# Substitutions in an antibody Fv directed at a bacterial helix-turn-helix protein

The target is a bacterial helix-turn-helix protein. The site spans helices and adjoining loops, with a basic stretch facing the antibody's light-chain variable domain (VL) and an acidic, polar stretch facing its heavy-chain variable domain (VH).

Target sequence: MNNDLEILGDNIRIERAKRKLTQEQLAEMCGSMSGQHLGKIEKGEIDIRTTTLFAILRALDCDLKDLIDLRGEKNGKS

Starting design: VH: QITLKESGPTLVKPTQTLTLTCTVSGFSLTKHSVHWIRQPPGKALEWLGVIYKFGDIDYNAAFMSRLTITKDNSKNQVVLTMNNMDPVDTATYYCARMSDAIAGFVYWGQGTLVTVSS VL: DIQMTQSPSSLSASVGDRVTITCKASQDIDALLAWYQQKPGKAPKLLIYDASKRATGVPDRFSGSGYGTDFTFTISSLQPEDIATYFCQQHIENPKTFGQGTKLEIK

Here is the predicted structure of the unmutated complex.
Amino acid sequence: MNNDLEILGDNIRIERAKRKLTQEQLAEMCGSMSGQHLGKIEKGEIDIRTTTLFAILRALDCDLKDLIDLRGEKNGKS
Amino acid sequence: QITLKESGPTLVKPTQTLTLTCTVSGFSLTKHSVHWIRQPPGKALEWLGVIYKFGDIDYNAAFMSRLTITKDNSKNQVVLTMNNMDPVDTATYYCARMSDAIAGFVYWGQGTLVTVSS
Amino acid sequence: DIQMTQSPSSLSASVGDRVTITCKASQDIDALLAWYQQKPGKAPKLLIYDASKRATGVPDRFSGSGYGTDFTFTISSLQPEDIATYFCQQHIENPKTFGQGTKLEIK
Repeated sequence: MNNDLEILGDNIRIERAKRKLTQEQLAEMCGSMSGQHLGKIEKGEIDIRTTTLFAILRALDCDLKDLIDLRGEKNGKS
Repeated sequence: QITLKESGPTLVKPTQTLTLTCTVSGFSLTKHSVHWIRQPPGKALEWLGVIYKFGDIDYNAAFMSRLTITKDNSKNQVVLTMNNMDPVDTATYYCARMSDAIAGFVYWGQGTLVTVSS
Repeated sequence: DIQMTQSPSSLSASVGDRVTITCKASQDIDALLAWYQQKPGKAPKLLIYDASKRATGVPDRFSGSGYGTDFTFTISSLQPEDIATYFCQQHIENPKTFGQGTKLEIK
């Protein structure tokens, strides 16, 4: 069973923690997002809008494939 | 001078509702979150919840059924309301804020001891 | 919720001793961990943030290390004014959770 929202949320948490950001700090960088909302995203509890995902990518300064790669190991990620 | 100060009753009877006010100075509630944290005598700190700059709230699930946090940005006040107080709720209650630059509670009120007894 | 477990719960040491306190998180918190000092009747004071960085004005004898789930707080040479209770706390998610504390006494 594949849970794409949990995978995405887990990777957001990992990339945020690498940057020493609290959930509140990352949410602040995204604009009109709260720490509560980001917490639910990281747990995979909500389906996020594409514009929210783009704000997170810009705030973390990373690519979409850093957060999720639906094609998996076939492409040899790094 | 960032300051926070808790005020309210120091003695509450079992089953009553506790209301505490955190008055802040030196920063705006429209730009910073405020957290409520308590400490039962001789025990660990317990995080109760946070009210964010936009007014949304995250509660500790253990207290969620009886806890309400509100604020008035223009009065620089954050209000904690806890229903159905019990002697185990006897604790020093703090409001606190993190720094902008540091992931840690840098600014604390002096705390107020609330005793719950008959 | 993330449980923070401190060891030991109390500790007695002599002035000049090296003191070590450990904190274990129930899941990976990267380095999002803080250490606080609390003296009786006072609010906690932040000593260490991001597992290893000293807050402003904190003496060099206080240090921290660790990553993931296992963290260590050290006082390199214990001073009389260091009598206090010390707590760890994680900042990776809500609810914020604290260790149960280590009471440090000078013998």

All structures and outcomes here are computed predictions, not measurements, and real binding may differ. Numbering is sequential along each chain; antibody residues are marked VH or VL, and unmarked residues belong to the target.

Initially, VH S33 hydrogen-bonds to E24, VH K53 forms a salt bridge with E28, and other CDR-H2 residues meet S32, S34, G35 and Q36. The VL loops cover R13, R16, A17 and K20. Each candidate is made from, and compared with, the best design so far, called the reference.

1. VL L32Y is predicted to diminish binding sharply. The leucine, in CDR-L1, rests against A17 and K20, whereas the tyrosine variant cannot be placed reliably on the target. The space beside these residues is probably too tight for an aromatic ring.

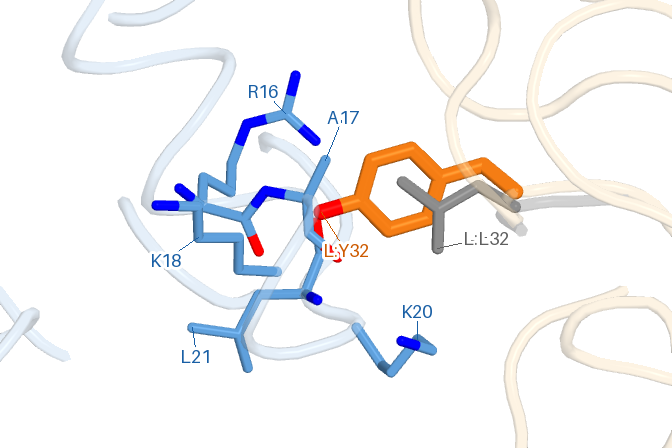
VL L32Y, laid onto the earlier pose near A17 and K20, with the old side chain gray, the new one orange and target residues blue. The close-ups each come from a single predicted structure, whose polar contacts are dashed; only those that persist from model to model count as bonds in the text.

2. VH F54N is expected to enhance affinity, and the candidate becomes the reference. The CDR-H2 phenylalanine lies against S32, while the asparagine only grazes S34, and nearby VH D56 gains packing against S34. A small polar side chain may suit this serine-bearing loop better than a hydrophobic ring and let its neighbour settle closer.

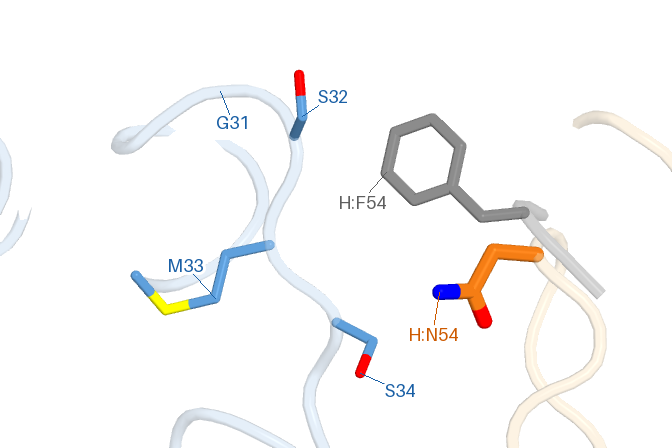
VH F54N beside G31, S32, M33 and S34.

3. With VL E93Y, computed binding goes down steeply. The CDR-L3 glutamate forms a salt bridge with R13, and the model finds no dependable arrangement once tyrosine replaces it. Loss of the charge pair probably contributes, perhaps compounded by the ring's bulk.

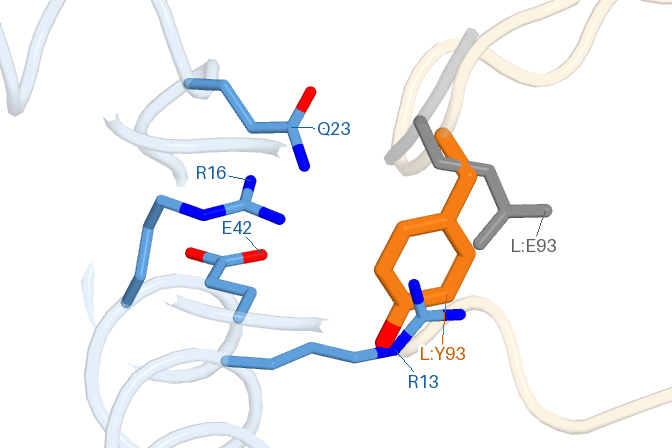
VL E93Y, superimposed on the earlier pose, with R13, R16, Q23 and E42.

4. VL I92V ranks lower than the reference. Like isoleucine, valine at this CDR-L3 position leans on R13 and makes a backbone hydrogen bond to R16. Elsewhere, hydrogen bonds appear between VH Y52 and Q36 and between VL D28 and R13, but VL A31 loses its packing against K20. The shorter side chain may shift the fit at a cost that the new bonds do not repay.

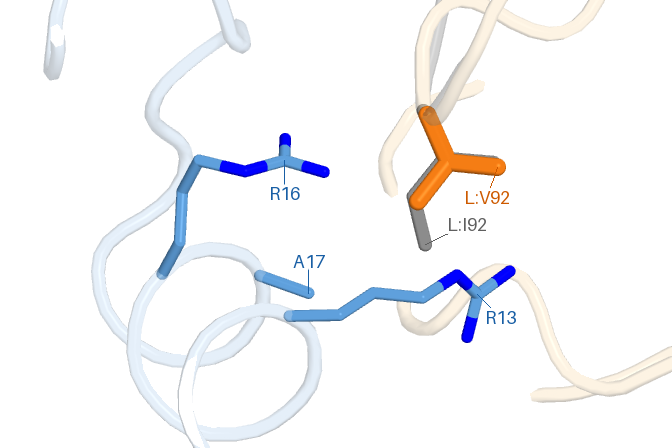
VL I92V with R13, R16 and A17.

5. VL I92Y is predicted to be severely damaging. Isoleucine's contacts with R13 and R16 give way to an uncertain binding mode. Because the backbone here lies within hydrogen-bonding distance of the target, there may be little room for a much larger side chain.

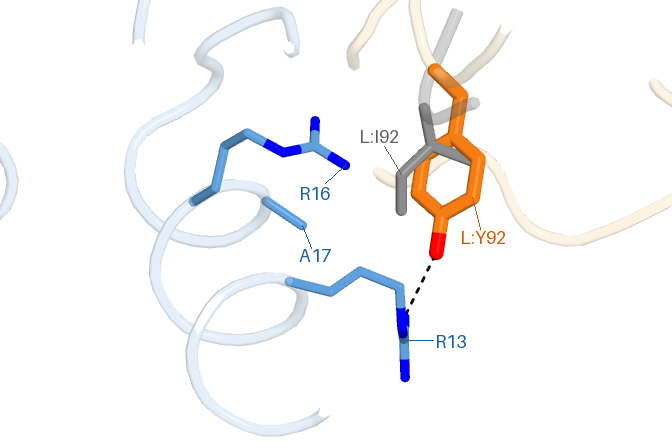
VL I92Y next to R13, R16 and A17.

6. VL A31V is expected to reduce affinity greatly. The CDR-L1 alanine sits against K20, and the valine variant yields no trustworthy complex. Both side chains are nonpolar, so the likely problem is shape: valine branches close to the backbone, where perhaps only a methyl group fits.

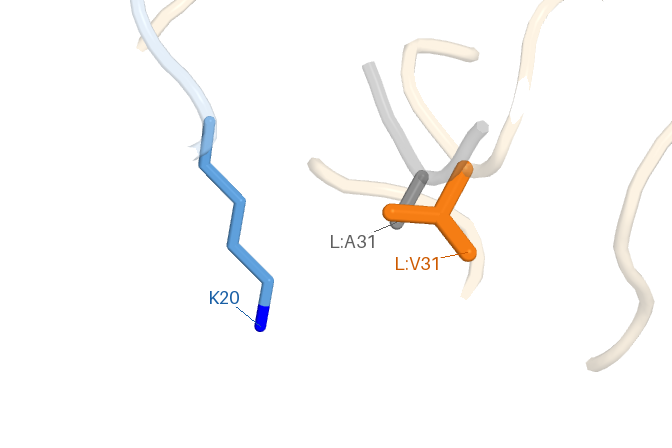
VL A31V beside K20.

7. VH S33K ranks far lower. The CDR-H1 serine hydrogen-bonds to E24, but with lysine the antibody's position is unresolved. Although lysine could in principle pair with glutamate, it is probably too long for a gap that serine already spans.

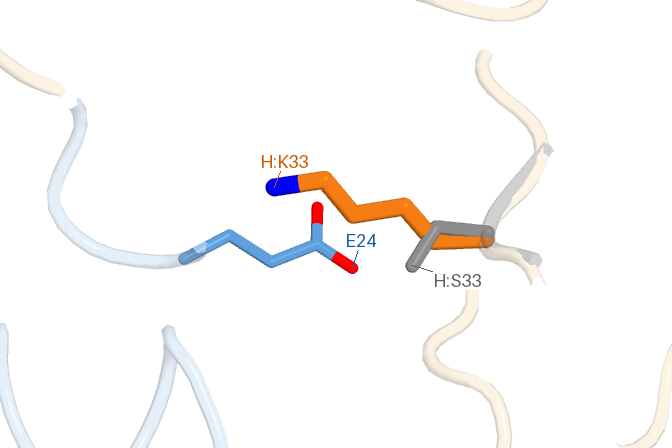
VH S33K, overlaid on the earlier pose, with E24.

8. Computed binding falls markedly with VL I92Q. No reliable interface emerges to replace the one in which isoleucine meets R13 and R16. With smaller, aromatic and polar replacements all ranking lower, the position appears to favor both the size and the hydrophobic character of isoleucine.

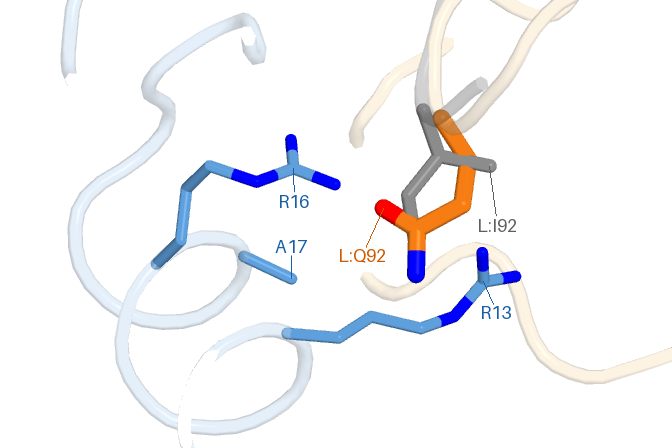
VL I92Q, placed on the earlier pose beside R13, R16 and A17.

9. VL L32I is predicted to diminish binding substantially. Leucine fits against A17 and K20, yet its isomer leaves the complex poorly defined. Together with the tyrosine result, this suggests that hydrophobicity is not enough and that the position of the side-chain branch matters.

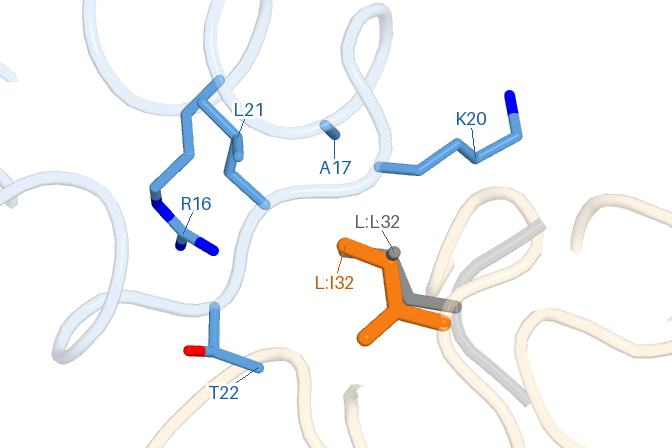
VL L32I among R16, A17, K20, L21 and T22.

10. VH D100K + VL D30Y is predicted to boost binding strongly, and both substitutions are carried forward. In CDR-H3, the aspartate scarcely reaches Q25, whereas the lysine makes a backbone hydrogen bond to Q25 and a salt bridge with E28. In CDR-L1, the aspartate of the current reference packs only against A17, and tyrosine extends that contact to K18. VL K53 also comes near K20, a potentially repulsive pairing. Better charge matching on one side and broader packing on the other plausibly outweigh this, but neither substitution is tested alone, so their shares are unknown.

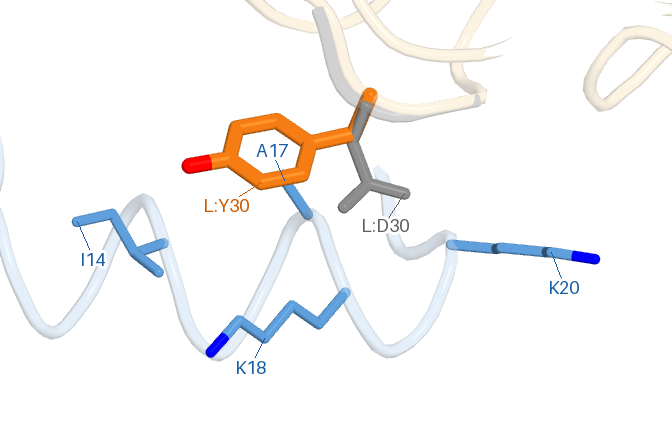
VL D30Y with I14, A17, K18 and K20.

11. VH D58L is expected to reduce affinity. Either residue at this CDR-H2 position lies against Q36, but the surroundings rearrange. VH Y52 gains hydrogen bonds to E24 and the Q36 backbone, and VL N94 gains one to E24, while VH S33 loses its bond to E24 and VH D56 its packing against Q36. The original polar network may suit this surface better, although the contacts alone do not settle the cause.

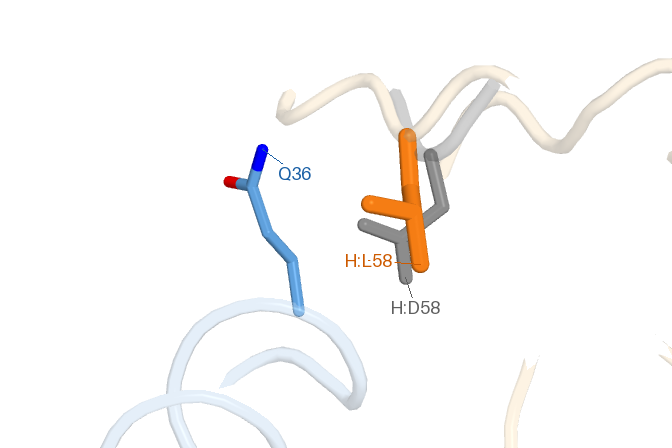
VH D58L beside Q36.

12. VH S33K + VH K53T is predicted to be highly damaging. The pair removes the serine that bonds to E24 and a lysine that pairs with E28, and the modelled complex is unreliable. VH S33K alone already ranks far lower than an earlier reference, so it may account for this result; the threonine's effect cannot be separated.

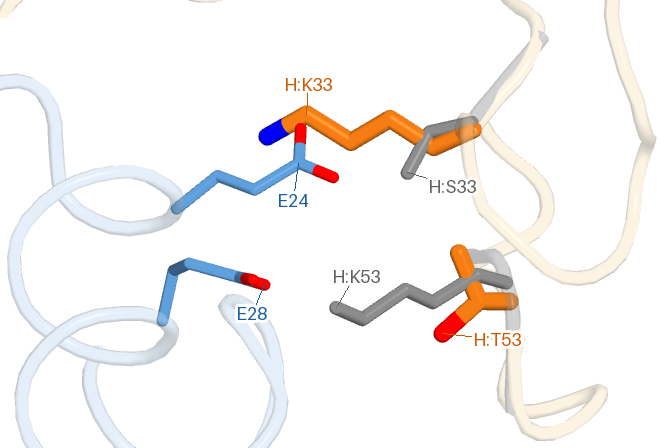
VH S33K + VH K53T, laid onto the earlier pose, with E24 and E28.

13. VH D56N sends computed binding down by a large margin. The CDR-H2 aspartate hydrogen-bonds to S34 and nestles against S34 and Q36, whereas asparagine bonds to the S32 backbone instead. VH S33 loses its bond to E24, and VH Y52 its packing against G35 and Q36. New contacts, including hydrogen bonds from VH Y52 to the G35 backbone and from VH D58 to S34, apparently fail to compensate. Replacing a charged acceptor with a neutral amide of similar size seems enough to reseat the loop.

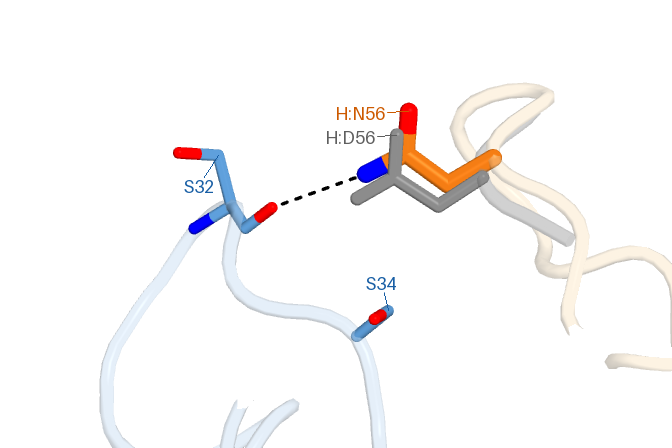
VH D56N near S32 and S34, with the earlier binder laid onto the new pose.

14. VL H91N is predicted to be advantageous and joins the reference. The CDR-L3 histidine only brushes T22, while asparagine packs against it, and VL L32 gains contact with L21. The smaller residue probably lets this target loop sit more snugly against VL.

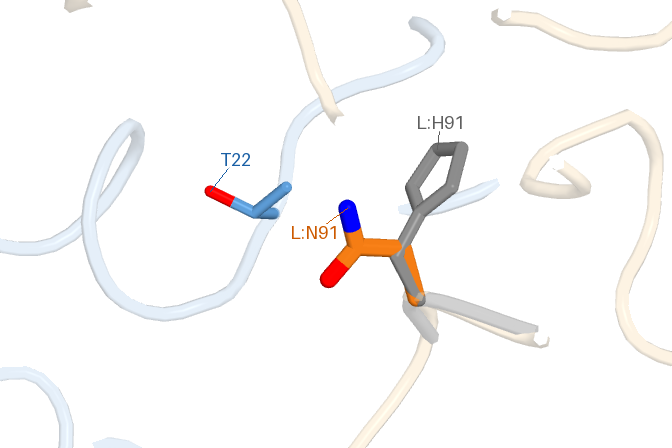
VL H91N beside T22.

15. VL E93S ranks lower. The salt bridge with R13 is exchanged for a marginal contact with Q23, and VL I92 no longer rests on R13. Glutamate may therefore both attract the arginine and hold it in place for its neighbour, which also fits the loss predicted with tyrosine.

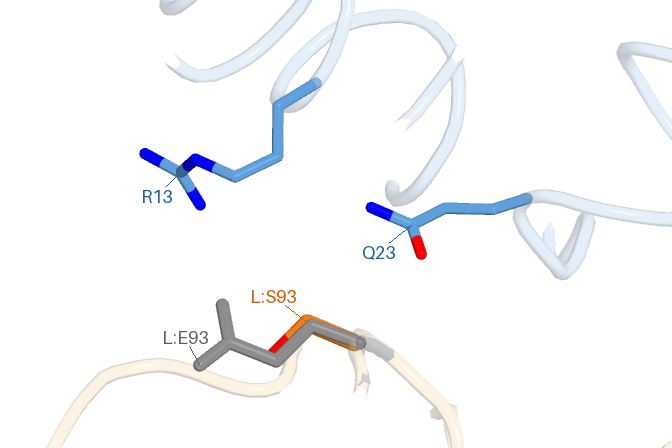
VL E93S with R13 and Q23.

The best design overall is candidate 14, which carries VH F54N + VH D100K + VL D30Y + VL H91N. It ranks far higher than the starting design, and its interface is predicted with confidence.

Final design: VH: QITLKESGPTLVKPTQTLTLTCTVSGFSLTKHSVHWIRQPPGKALEWLGVIYKNGDIDYNAAFMSRLTITKDNSKNQVVLTMNNMDPVDTATYYCARMSKAIAGFVYWGQGTLVTVSS VL: DIQMTQSPSSLSASVGDRVTITCKASQDIYALLAWYQQKPGKAPKLLIYDASKRATGVPDRFSGSGYGTDFTFTISSLQPEDIATYFCQQNIENPKTFGQGTKLEIK

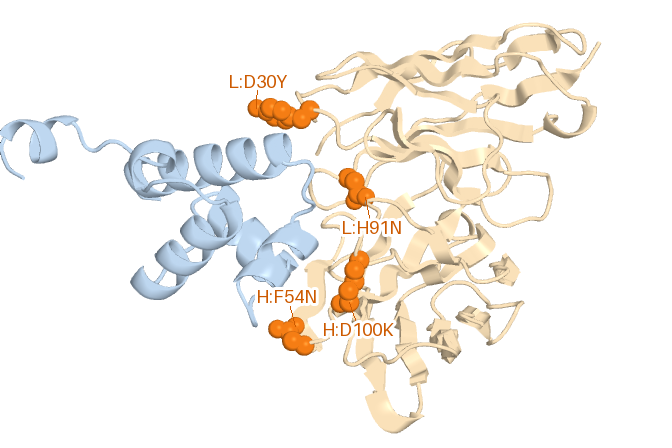
The whole final complex, with the target pale blue, the binder pale orange and the side chains that differ from the start as orange spheres.

On the acidic, polar side of the site, the predictions favor lysines at VH 53 and VH 100 to pair with E28, but a short hydrogen-bonding serine at VH 33 for E24. VH Y52, VH D56, the backbone of VH I57 and VH D58 hold the segment from S34 to Q36. Both aspartates are preferred to the replacements tried, and asparagine is preferred to phenylalanine at VH 54.

On the basic side, the predictions favor glutamate at VL 93 for R13 and closely fitted side chains around it: isoleucine at VL 92, alanine at VL 31, leucine at VL 32 and a compact asparagine at VL 91 against T22. Tyrosine at VL 30 covers A17 and K18, though it is supported only together with VH D100K. The changes to avoid are added bulk at VL 31, VL 32, VL 92 or VH 33, and loss of the carboxylate at VH 56, VH 58 or VL 93. Even conservative exchanges at VL 32, VL 92 and VH 56 are expected to reduce affinity.